The binding site on methionyl-tRNA formyltransferase from Chlamydiota posed a problem of mixed chemistry. Its loops and strands carried many flexible lysine and arginine side chains among scattered nonpolar patches, so a binder had to bury those patches while accommodating polar groups that water already solvated well.

Target sequence: MKIIFFGTPKFAADILSYLFENKLNIKAVVTQSDLKKNNRSYFSEVKKVASIYLDDSEIYQPMKASDPSFIDDLKKYEADLFIVVAYGQILKQALLDVPKKECINVHASSLPKYRGAAPIHRAILNGETQSGITIQKMLRKMDTGPTILQNKIDIPENMVFTSLQEKMCQLAKEMLLDVIEKYKKNDVSYIEQDEAQVSYAPKITKEMKQINFENSAKKIFDQIRAFAKNPGAFCKVSINNHQKELKIFESKIALKKLKPKSFEIVDNSLIIGCKENALELVEVQLEGKKKMRASEFIRGVQNQILFH

Starting design, a 70-residue minibinder: DDDDEEFFFYMKGKIADVLEFAEEEGLTPEELADEINYYSEEMDRDEILELLEKGFGDNPLAREVIEILR

All structures and effects on binding described here were computed, not measured. Each mutation was made in, and compared with, the best design so far, called the template.

## Trial 1: Asn37Asp

The Asn37Asp variant was predicted to bind far more strongly than the starting design and became the template. In helix 2, the binder's asparagine had packed against target Pro202 and hydrogen-bonded to the backbone of target Lys203. Aspartate kept these contacts and also packed against Lys203. It probably helped by placing a negative charge near the lysine with almost no change in side-chain shape.

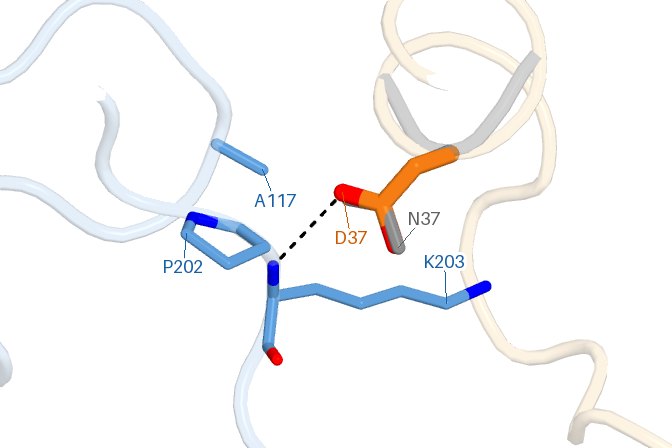
Asn37Asp, with the old side chain in gray, the new one in orange, and target Ala117, Pro202 and Lys203 in blue. The close-ups each come from a single predicted structure, whose polar contacts are dashed; the description keeps to bonds found in a majority of the models.

## Trial 2: Phe7Tyr

For Phe7Tyr, predicted binding strength stayed about the same, and the template was retained. Either ring at this helix 1 position rested on target Leu35 and Lys37, suggesting that the added hydroxyl mattered little. A new hydrogen bond between binder Asp17 and target Ser66 brought no evident benefit.

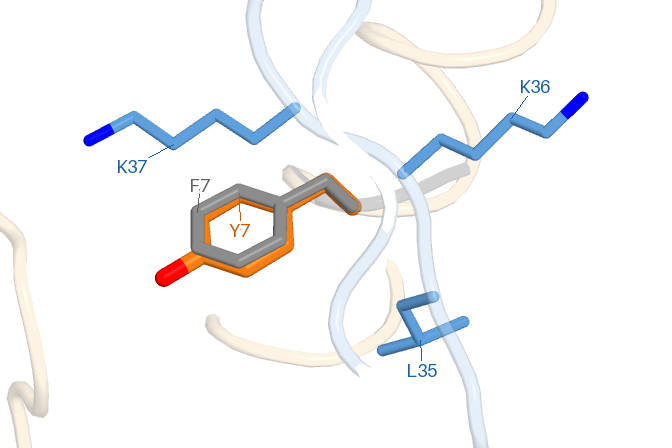
Phe7Tyr beside target Leu35, Lys36 and Lys37.

## Trial 3: Asp37Glu

Asp37Glu greatly reduced predicted binding and was discarded. Glutamate still touched target Lys203, but lost the hydrogen bond to its backbone and the packing against target Pro202. Because the charge was unchanged, the extra methylene probably displaced the carboxylate from a position that suited the shorter side chain.

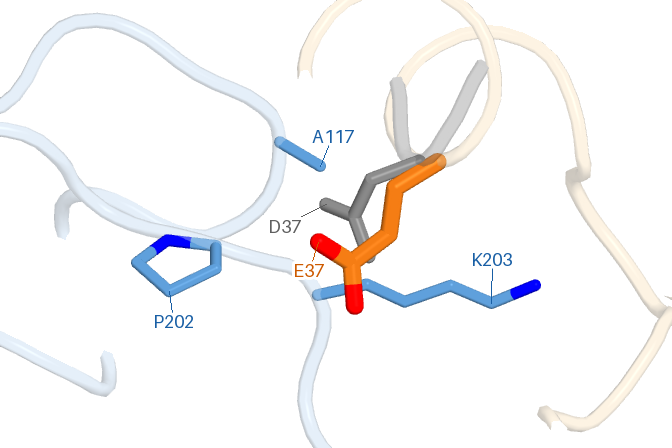
Asp37Glu beside target Ala117, Pro202 and Lys203.

## Trial 4: Ser40Leu

The Ser40Leu variant was predicted to bind far less strongly than the template and was dropped. Serine, in the loop after helix 2, had hydrogen-bonded to target Lys203, whereas leucine did so only through its backbone. A hydrogen bond to target Gln32 also shifted from binder Glu41 to Glu42. Replacing a small polar group with nonpolar bulk beside the lysine was the likely cost.

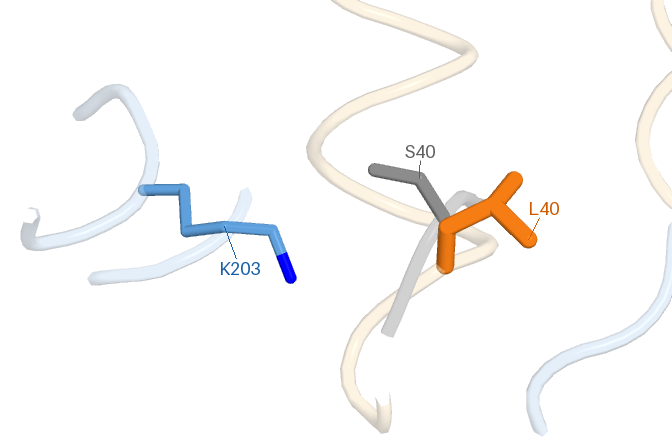
Ser40Leu beside target Lys203.

## Trial 5: Tyr39Leu

For Tyr39Leu, computed binding strength fell sharply, so tyrosine was kept. Its ring, on helix 2, had lain against target Gly88, Gln89 and Ile90, while the leucine variant could not be placed reliably. A broad, flat side chain may have been needed to cover this target loop.

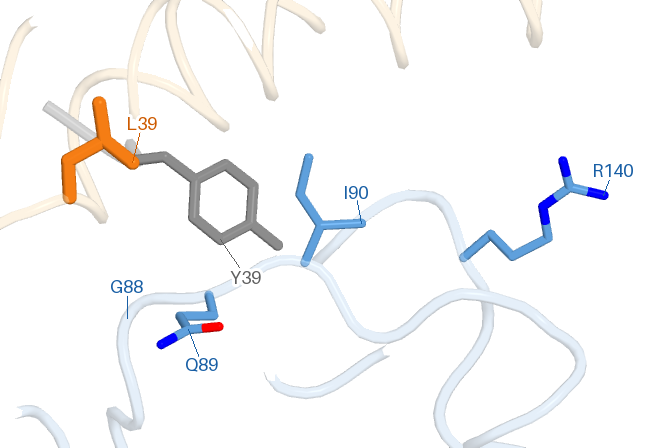
Tyr39Leu with target Gly88, Gln89, Ile90 and Arg140.

## Trial 6: Phe7Leu

Phe7Leu reduced predicted binding and was not adopted. Leucine retained contact with target Lys37 but no longer reached target Leu35. Binder Asp4 and Tyr10 lost their respective hydrogen bonds to the target's Asn38 backbone and Gln89, and binder Glu42 lost contact with target Tyr42. Since tyrosine had been tolerated, an aromatic ring appeared to help seat this end of helix 1.

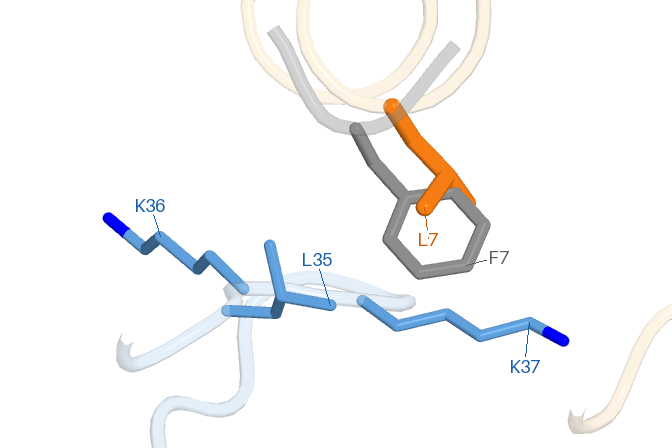
Phe7Leu with target Leu35, Lys36 and Lys37.

## Trial 7: Tyr39Asp

The Tyr39Asp variant was expected to bind far more weakly than the template and was set aside. As with leucine, no dependable bound arrangement emerged. Neither a nonpolar nor an acidic replacement sufficed, consistent with a need for the tyrosine's packing across target Gly88, Gln89 and Ile90.

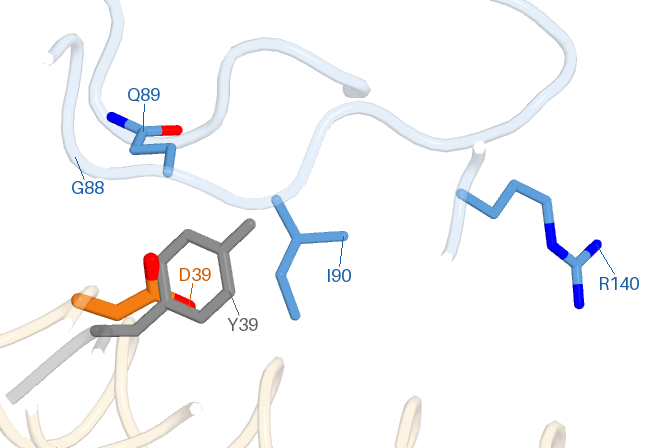
Tyr39Asp with target Gly88, Gln89, Ile90 and Arg140.

## Trial 8: Leu27Phe

For Leu27Phe, modelled binding strength declined, and leucine stayed. Both side chains, in the loop between helices 1 and 2, packed against target Lys141, and the variant added a salt bridge between binder Asp17 and target Lys92. These contacts did not explain the decline.

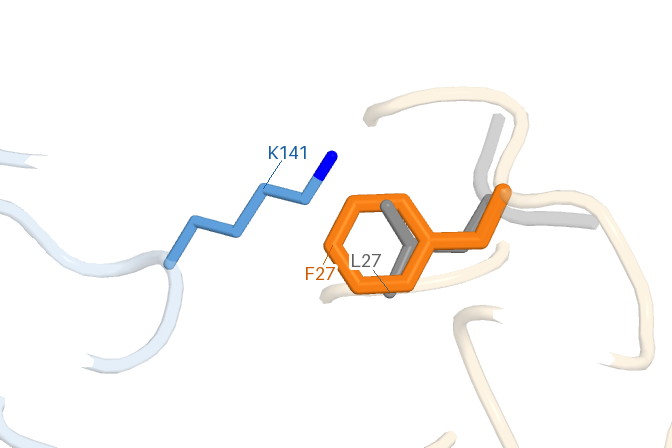
Leu27Phe beside target Lys141.

## Trial 9: Ile48Glu

Ile48Glu strengthened predicted binding and joined Asn37Asp in the template. Isoleucine, on helix 3, had only grazed target Lys203, whereas glutamate formed a salt bridge with it. Binder Phe7, Phe9 and Tyr10 gained packing against target Tyr42, Met63 and Ser33, respectively, although binder Glu41 lost its hydrogen bonds to target Gln32 and Lys203. The new charge pair probably drove the gain, perhaps aided by the added packing along helix 1.

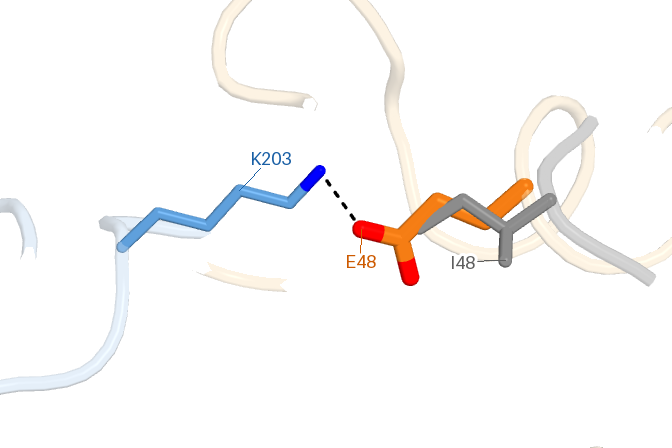
Ile48Glu beside target Lys203.

## Trial 10: Met43Trp

The Met43Trp variant was predicted to bind far less strongly than the new template and was discarded. This residue, in the loop before helix 3, hydrogen-bonded to target Lys203 through its own backbone both before and after mutation. However, binder Glu47 lost a salt bridge with target Arg40, suggesting that the bulky indole disturbed its surroundings.

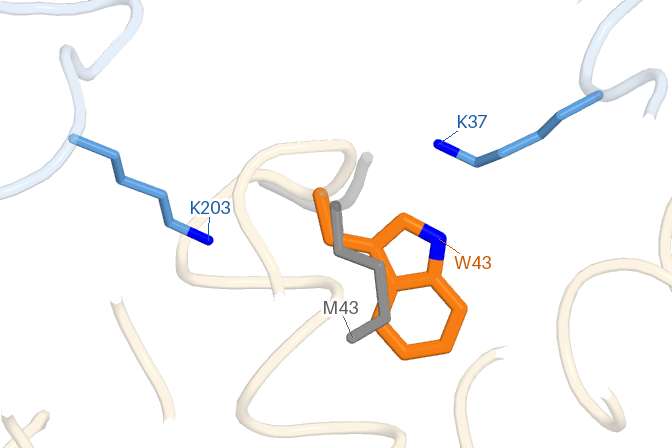
Met43Trp with target Lys37 and Lys203.

## Trial 11: Met43Ile

For Met43Ile, computed binding strength held roughly steady, and methionine was retained. The backbone hydrogen bond to target Lys203 persisted. Binder Asp34 gained packing against target Met142, while binder Phe9, Glu35 and Asp37 lost theirs against target Met63, Lys141 and Pro202, respectively. The position seemed to act mainly through its backbone, accepting a side chain of similar size but not tryptophan.

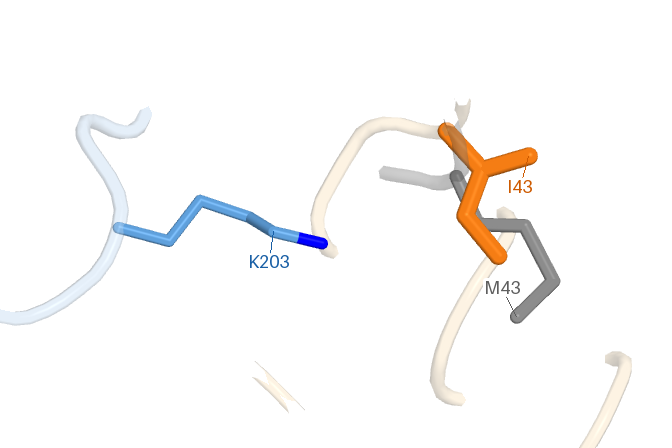
Met43Ile beside target Lys203.

## Trial 12: Leu27Trp

Leu27Trp greatly weakened predicted binding and was dropped. Like leucine, tryptophan lay against target Lys141. Binder Asp37 lost its packing against target Pro202, but that loss had been tolerated with Met43Ile, so the contacts offered no clear explanation. Together with the phenylalanine result, the outcome suggested that aromatic bulk fitted this loop position poorly.

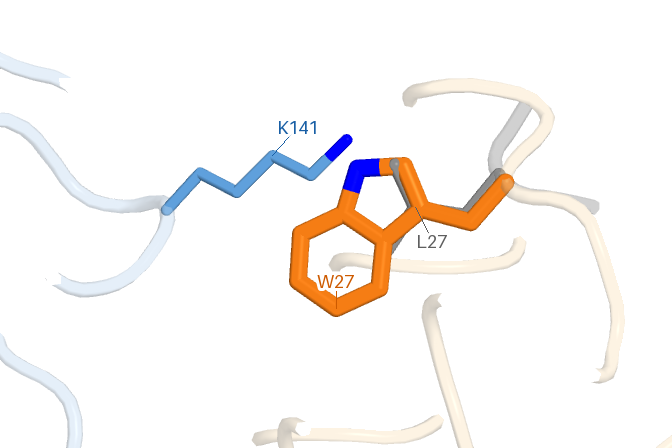
Leu27Trp beside target Lys141.

## Trial 13: Asp46Glu

The Asp46Glu variant was predicted to bind about as strongly as the template, which remained unchanged. Neither acid at this helix 3 position made a persistent contact with the target, so lengthening the side chain at constant charge presumably altered little.

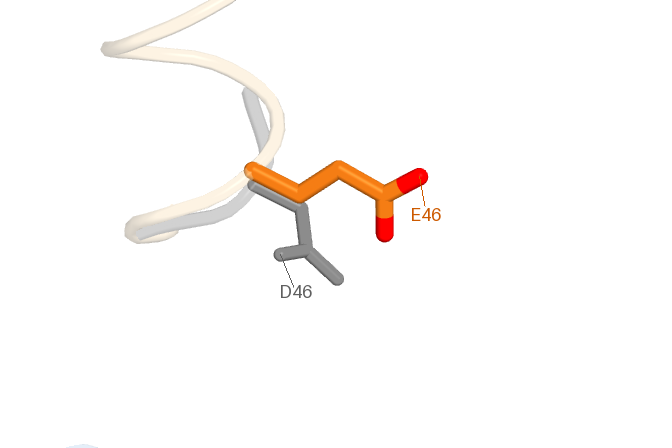
Asp46Glu, with no target residue near enough to be drawn.

## Trial 14: Asp17His

For Asp17His, modelled binding strength dropped steeply, and aspartate was kept. Histidine at this helix 1 position still packed against target Lys64 but lost the salt bridge to it. Packing of binder Glu35 against target Lys141 and binder Asp37 against target Pro202 also disappeared. Those packing losses had been tolerated with Met43Ile, making the missing charge pair the likelier cause.

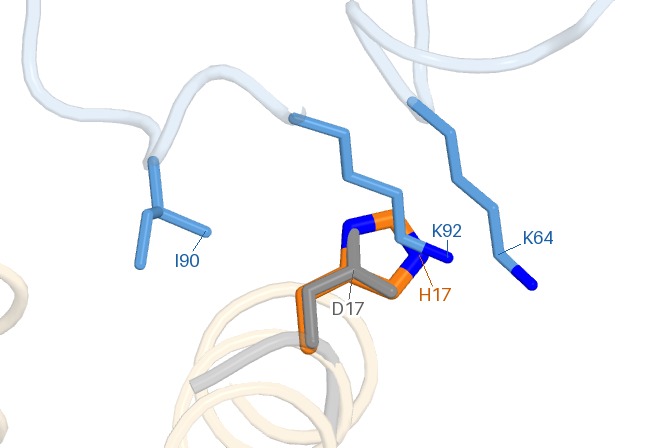
Asp17His with target Lys64, Ile90 and Lys92.

## Trial 15: Gly57Pro

Gly57Pro left predicted binding essentially as it was and was not carried forward. Neither residue, in the loop after helix 3, engaged the target consistently. Proline restricts the backbone much more than glycine, but this apparently mattered little to the interface.

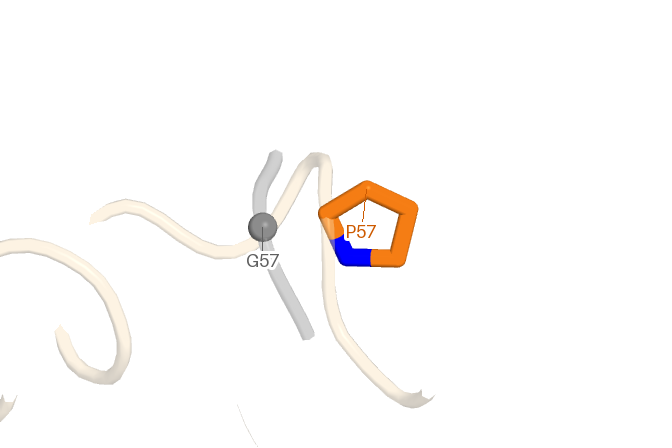
Gly57Pro, with no target residue near enough to be drawn.

## Final design

The best design was Asn37Asp/Ile48Glu. It was predicted to bind far more strongly than the starting design, and its interface was modelled with confidence.

Final sequence: DDDDEEFFFYMKGKIADVLEFAEEEGLTPEELADEIDYYSEEMDRDEELELLEKGFGDNPLAREVIEILR

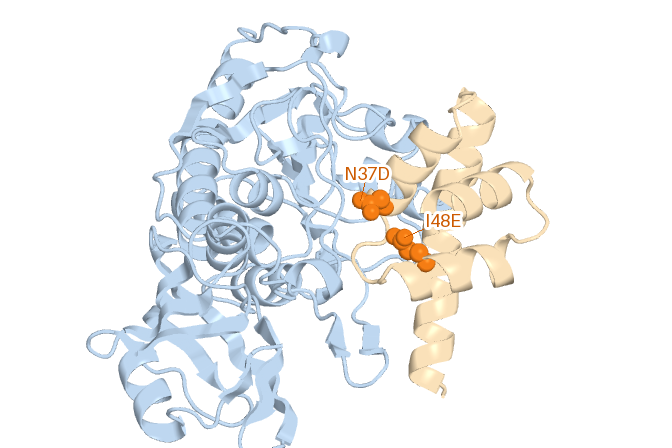
The final complex, with the target in pale blue, the binder in pale orange and the Asn37Asp/Ile48Glu side chains as orange spheres.

## What the predictions favored

The predictions favored acidic and small polar side chains positioned to meet the target's lysines. Around target Lys203, this meant a short aspartate at binder position 37, serine at 40 and glutamate at 48, while target Lys64 was better served by aspartate than histidine at binder position 17. Binder Glu20, Glu24, Glu31 and Glu47 formed further salt bridges, although their contributions were not tested.

For packing, the predictions favored tyrosine at binder position 39 against target Gly88 to Ile90, phenylalanine or tyrosine at 7 against target Leu35 and Lys37, and leucine at 27 against target Lys141. Binder Tyr10, Lys14, Phe21 and Tyr38 also lined the interface but were never varied. Binder position 43 accepted methionine or isoleucine, and the changes at 46 and 57, which lacked stable target contacts, offered no gain.

The changes to avoid in the binder, by these predictions, were lengthening the acid at 37, removing the charge at 17, replacing the rings at 7 or 39 with smaller side chains, and adding bulk at loop positions 27, 40 or 43.